Mutating a minibinder against a Facklamia protein

A tyrosine stands beside a proline at the start of a helix in the target, a putative bacteriocin transport accessory protein from Facklamia. Its ring is the landmark of the site where a 65-residue minibinder is modelled. All structures and outcomes here are computed predictions, and none has been checked by experiment.

Target sequence: MNVNDFNEAVQHFNRIDSQEAKQLIEAREGNLVFVGRETCPYCRLFVGKLAEAAVTADLTVNFLHSQDSQDLKGTQAFRDQYELKTVPSLVFSDQNRIATVSDSAMTVEEIIAFARS

Starting binder: NKHGAARRIDLAKLKTIDVMFEAYQAVAPYLTKAERRLVEFYFKSDGSLEELRRVLARFIRKLQQ

At the start, I17 in the binder's second helix rests on target P41, D18 forms a salt bridge with target R44, and F21 lies against target P41 and Y42. In its third helix, E40, F43 and K44 meet target Y42, F43 also touches P41, and F41 and K44 touch target T86. The backbone of K44 hydrogen-bonds to that of target V87, and the backbones of F43 and S45 bond to target R37. In the following loop, binder D46 pairs with target R79.

With F21I and D46L, is predicted binding tightened or loosened relative to the starting design?

Result: Greatly loosened, by the look of it. Binder F21 loses the ring that covers target P41 and Y42, and D46 loses the charge that pairs with target R79. The mutant cannot be placed reliably on the target, and either loss could be responsible.

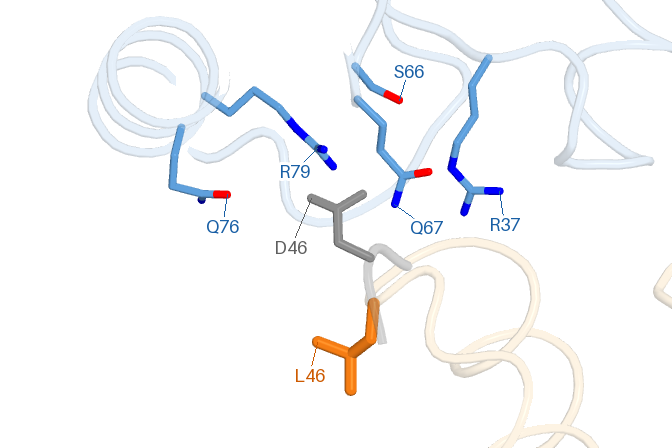
D46L overlaid on the earlier pose near target R37 and R79, with the old side chain gray, the new one orange and target residues blue. In every panel, a dashed line is a polar contact in that particular model; a bond that most other predictions lack is treated as absent in the text.

True or false: relative to the starting design, D46E would favor binding.

Result: True, as predicted. Where the aspartate pairs only with target R79, the glutamate forms salt bridges with R37 and R79, hydrogen-bonds to S66 and Q67, and lies against Q67 and R79. One extra methylene apparently carries the acid farther into this polar patch of the target. D46E is carried forward.

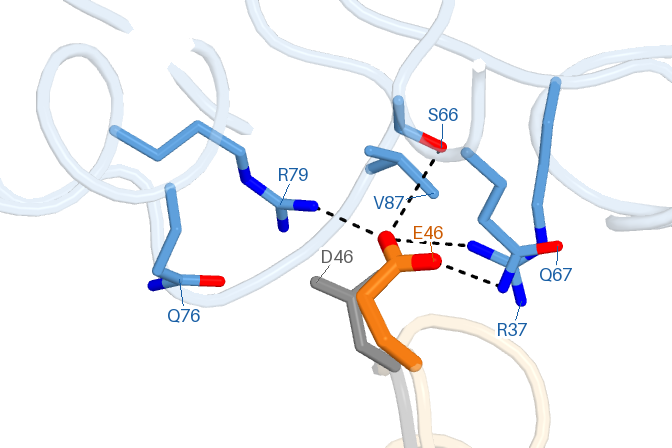
D46E among target R37, S66, Q67 and R79.

Do F21V and E40D compromise binding relative to the best design so far?

Result: Yes, they are predicted to compromise it severely. Beforehand, binder F21 touches target P41, Y42 and L45, and binder E40 leans on Y42; afterward, no dependable pose emerges. Both replacements are shorter and may fall short of the target helix, though their effects cannot be separated.

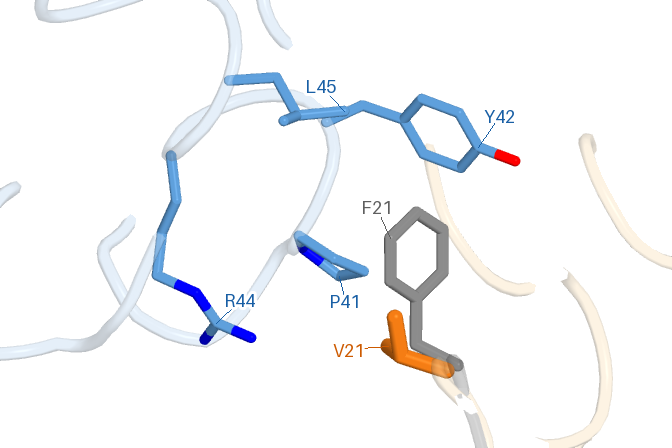
F21V overlaid on the earlier pose beside target P41, Y42 and L45.

Claim: the F43L mutant and the best design so far bind about equally. True or false?

Result: True, about equally in the prediction. The leucine still meets target Y42 but gives up P41 and the backbone bond to R37. Elsewhere, binder E40 leaves target Y42 and binder S45 loses its bond to R37, while binder E46 trades its hydrogen bond to target Q67 for packing against R37 and V87. Gains and losses may offset each other, and F43 stays.

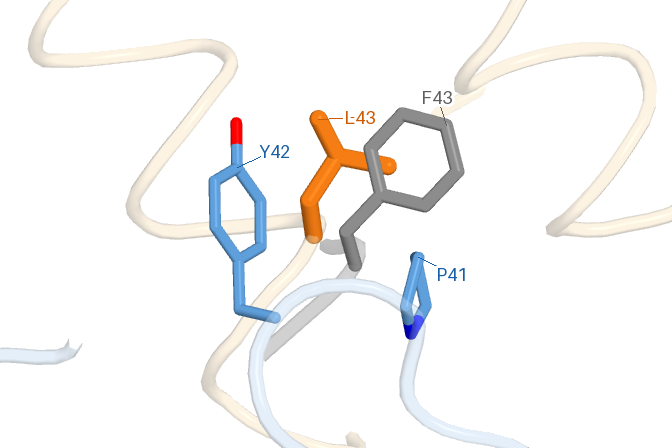
F43L beside target P41 and Y42.

Is it true that S45R would leave binding unaffected?

Result: No, binding is expected to rise. The serine's backbone bond to target R37 disappears, and the arginine only grazes target K85 and T86. Binder F43 loses target R37 and P41, while binder E46 settles against R37 and V87 and drops its hydrogen bond to Q67. Similar shifts bring no gain with F43L, so the contacts do not clearly explain the benefit. S45R joins D46E in the best design so far.

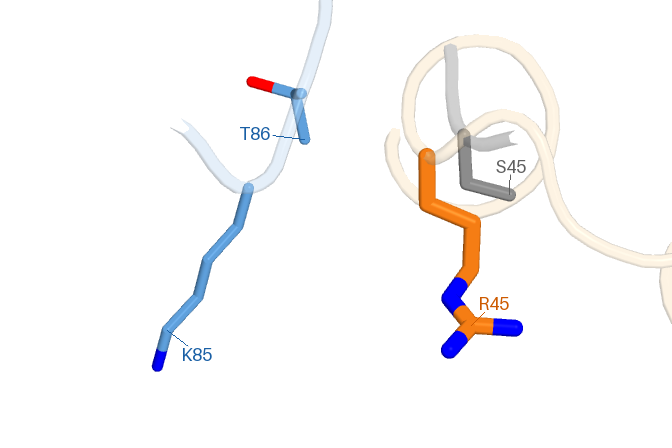
S45R near target K85 and T86.

Would the mutant with D18K and K44N bind more weakly than the best design so far, or more strongly?

Result: Far more weakly, the prediction says, and its placement is uncertain. D18K puts a positive charge opposite target R44, its former salt-bridge partner. K44N shortens a binder residue that lies along target Y42 and T86 and bonds to S104 and the V87 backbone. Repulsion, lost packing or both could be at work.

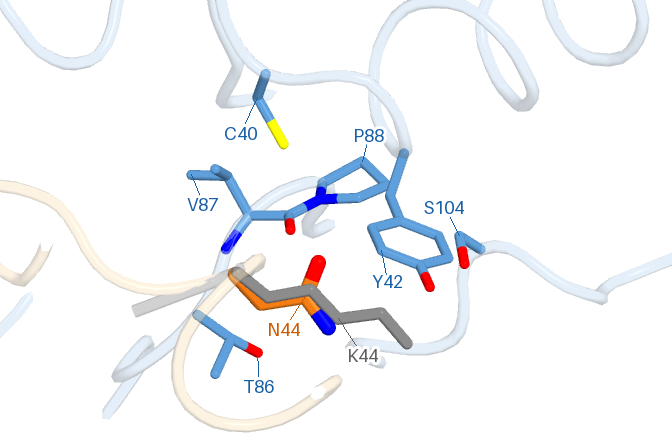
K44N overlaid on the earlier pose near target Y42, T86, V87 and S104.

With E40K, is binding tightened or loosened?

Result: Sharply loosened, as modelled. The lysine touches target Y42 just as the glutamate does. Binder E46 loses target V87, while binder F43 regains P41 and the backbones of F43 and R45 bond to target R37. These shifts hardly explain so large a drop. The charge reversal may be unwelcome at a site already rich in basic residues.

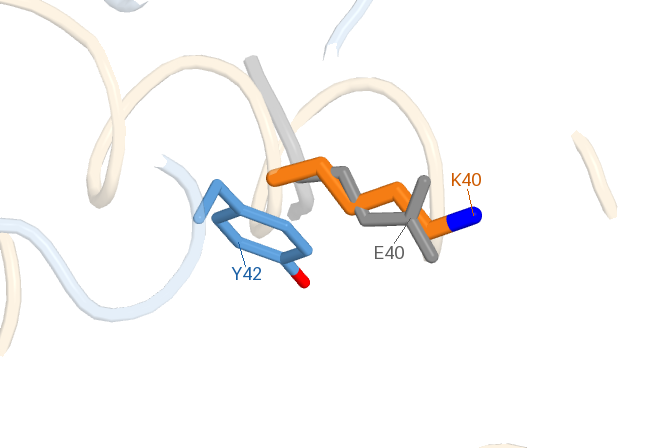
E40K beside target Y42.

True or false: relative to the best design so far, F21I with E40L would favor binding.

Result: False; the pair is predicted to disfavor it heavily. Binder F21 normally covers target P41 and Y42, with E40 also on Y42, but the mutant has no trustworthy pose. A branched chain may be a poor substitute for the flat ring, or the missing acid may matter.

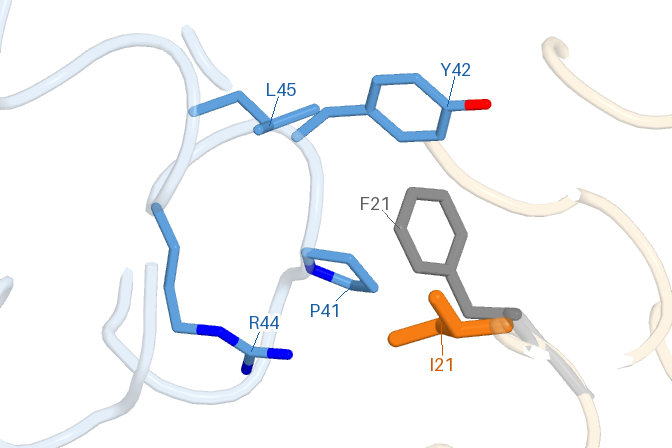
F21I overlaid on the earlier pose near target P41, Y42, R44 and L45.

Do E40W and F41L compromise binding relative to the best design so far?

Result: Yes, computed binding suffers greatly. A bulky tryptophan replaces the acid beside target Y42, and a leucine replaces the ring against target T86. Crowding, lost charge and lost packing are all plausible, but without a reliable pose the cause stays open.

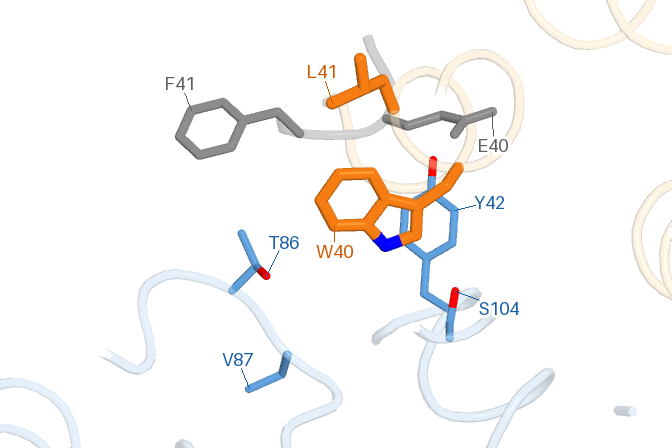
E40W and F41L near target Y42, T86, V87 and S104.

Claim: the K44S mutant and the best design so far bind about equally. True or false?

Result: False; the mutant is predicted to bind far worse and finds no convincing position. Binder K44 runs along target Y42 and T86 and bonds to V87 and S104. Serine could in principle make the same backbone bond to V87, which suggests that the long side chain itself matters.

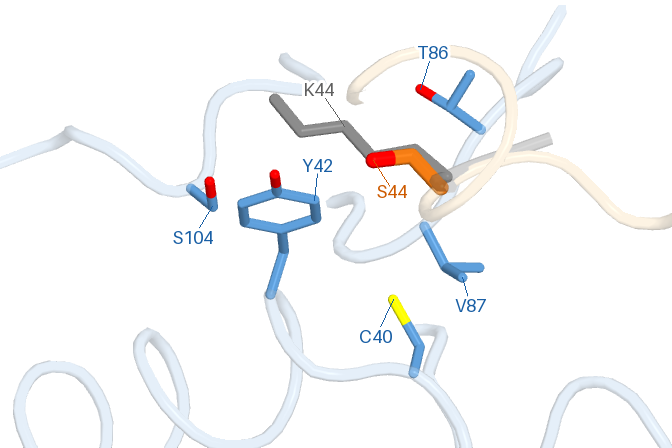
K44S near target Y42, T86, V87 and S104.

Is it true that E46D would leave binding unaffected?

Result: No, predicted binding drops steeply. Here the aspartate keeps the salt bridges to target R37 and R79, the bond to S66 and the contact with Q67, but no longer packs against R37 or V87. Binder F43 regains target P41, and the backbones of binder F43 and R45 bond to R37, without rescuing it. Reach seems to count as well as charge.

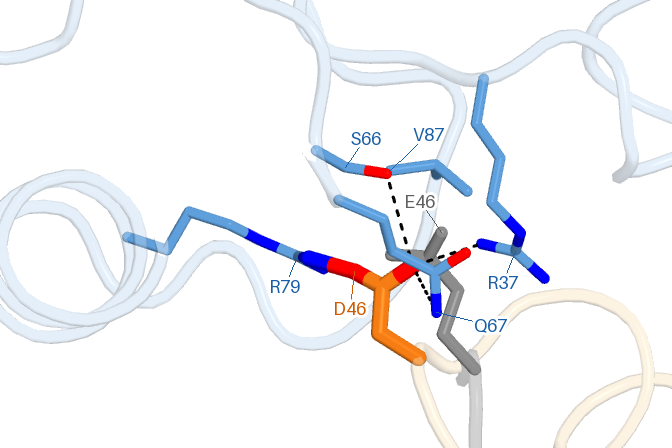
E46D among target R37, S66, Q67, R79 and V87.

Would the mutant with F41Y and R58K bind more weakly than the best design so far, or more strongly?

Result: More strongly, according to the prediction. Binder Y41 rests on target T86 as the phenylalanine does, adding a hydroxyl that may suit a polar neighbor. Position 58, in the binder's fourth helix, makes no lasting target contact with either side chain. The contacts do not explain the gain, and neither mutation can be credited alone. Both are carried forward.

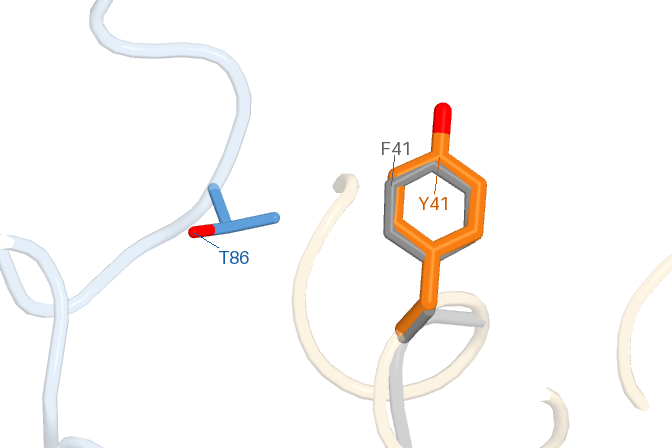
F41Y beside target T86.

With R45Q, is binding tightened or loosened?

Result: Loosened, going by the prediction. Glutamine, like arginine, merely brushes target K85 and T86, so the contacts offer no explanation. Arginine fares better than both serine and glutamine at this end of the binder's third helix, perhaps through its length or charge.

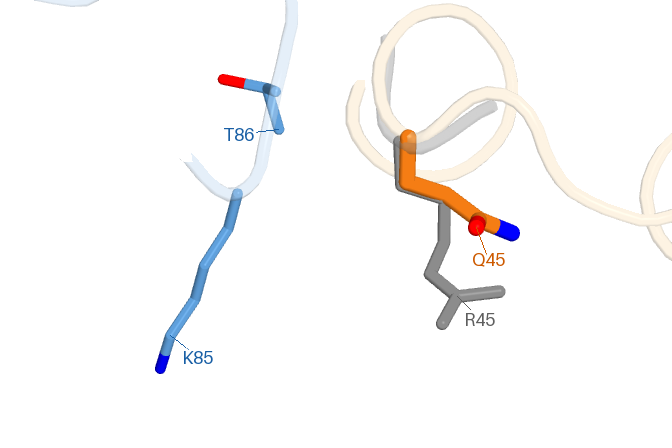
R45Q near target K85 and T86.

True or false: with Y41 and K58 now in the binder, E46D would favor binding.

Result: False; it is again expected to disfavor binding strongly. The salt bridges survive, packing against target R37 and V87 goes, and binder F43 and R45 recover the same contacts as before. The repeat supports the idea that aspartate is too short for this patch.

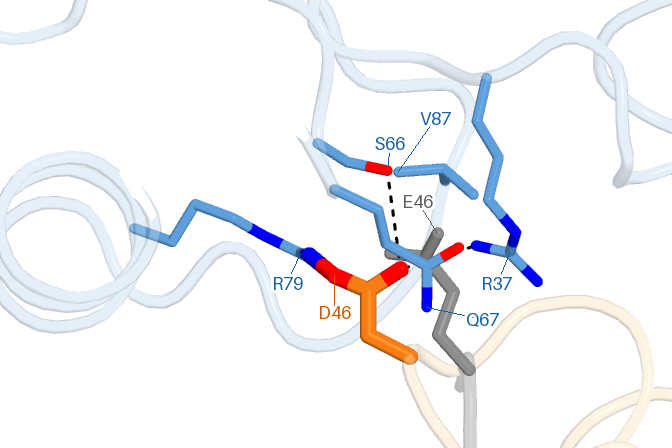
E46D with target R37, S66, Q67, R79 and V87 around it.

Do E40F and F43L compromise binding relative to the best design so far?

Result: Yes, modelled binding is far weaker. Both original residues touch target Y42, and the mutant has no credible pose. F43L alone is tolerated in an earlier design, so suspicion falls on replacing the acid with a ring, although E40F is not tested by itself.

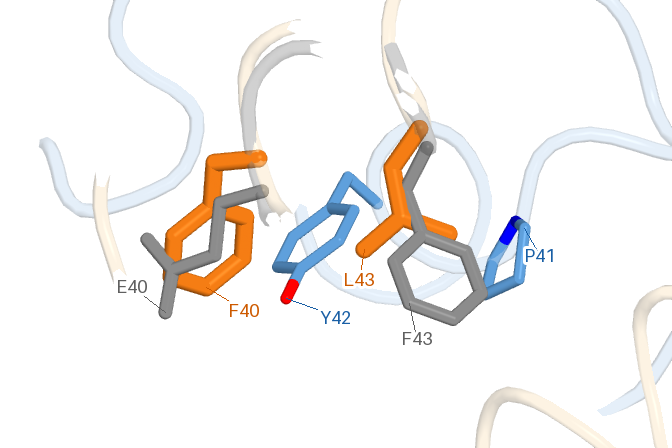
E40F and F43L overlaid on the earlier pose beside target P41 and Y42.

Claim: the E46A mutant and the best design so far bind about equally. True or false?

Result: False; predicted binding is much worse. Alanine can neither pair with target R37 and R79 nor offer a side-chain bond to S66, and it has little surface for Q67 or V87. No reliable complex forms in the model, consistent with the glutamate acting as an anchor.

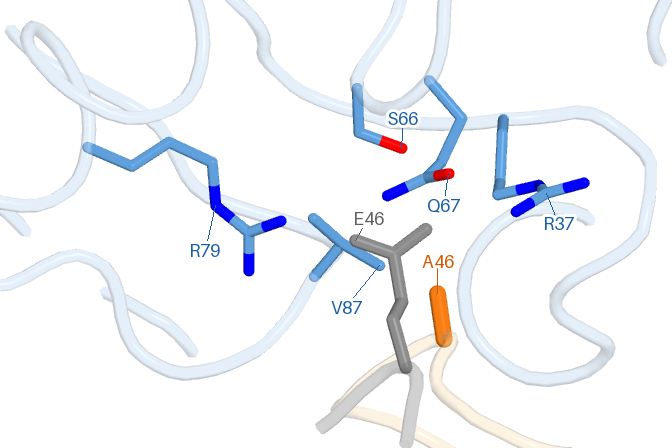
E46A among target R37, S66, Q67, R79 and V87.

Is it true that K44R would leave binding unaffected?

Result: No, binding is predicted to drop. The binder's new arginine keeps the packing with target Y42 and T86 and the backbone bond to V87, and even adds a hydrogen bond to T86. The contacts do not account for the loss; the broader tip may fit less comfortably than lysine's.

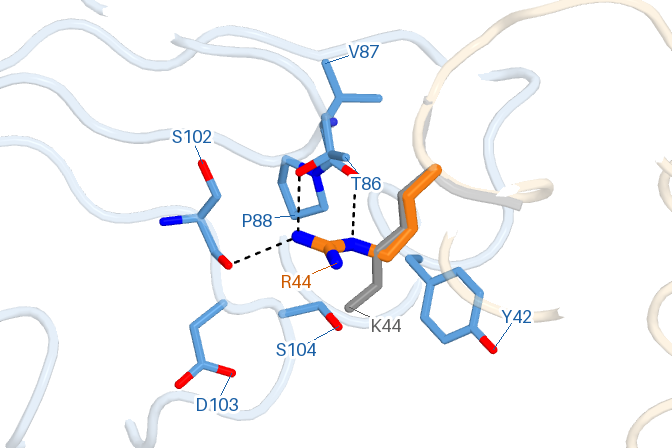
K44R near target Y42, T86, V87 and S104.

The best design overall carries F41Y, S45R, D46E and R58K. It is predicted to bind far better than the start, with a confidently modelled interface.

Final binder: NKHGAARRIDLAKLKTIDVMFEAYQAVAPYLTKAERRLVEYYFKREGSLEELRRVLAKFIRKLQQ

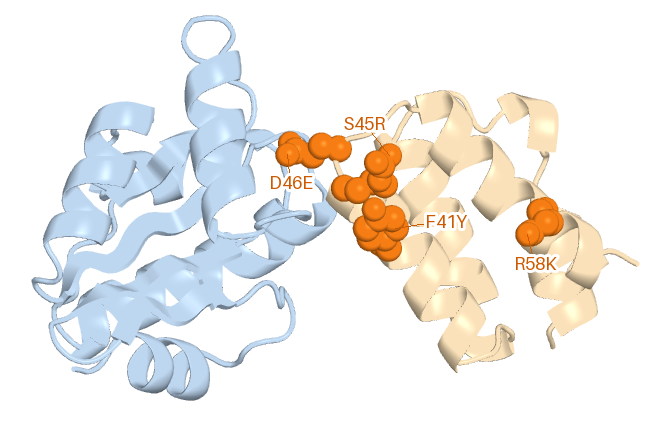
The final complex, with the target pale blue, the binder pale orange and side chains that differ from the start as orange spheres.

For this target, the predictions favor a glutamate at binder position 46, long enough to pair with target R37 and R79 while reaching V87, and a lysine at 44 lying along target Y42 and T86. They also favor keeping glutamate at 40 and having arginine at 45, though contacts explain neither well. Binder position 43 appears to accept phenylalanine or leucine against target Y42, and tyrosine at 41, on target T86, is favored in company with K58.

On the second helix, the favored design keeps hydrophobic I17 on target P41, acidic D18 opposite target R44 and aromatic F21 over target P41 and Y42. That evidence is thinner, since I17 is never varied and the others change only alongside another mutation. The predictions argue most clearly against shortening or neutralizing binder E46, swapping K44 for serine or even arginine, and reversing the charge of E40.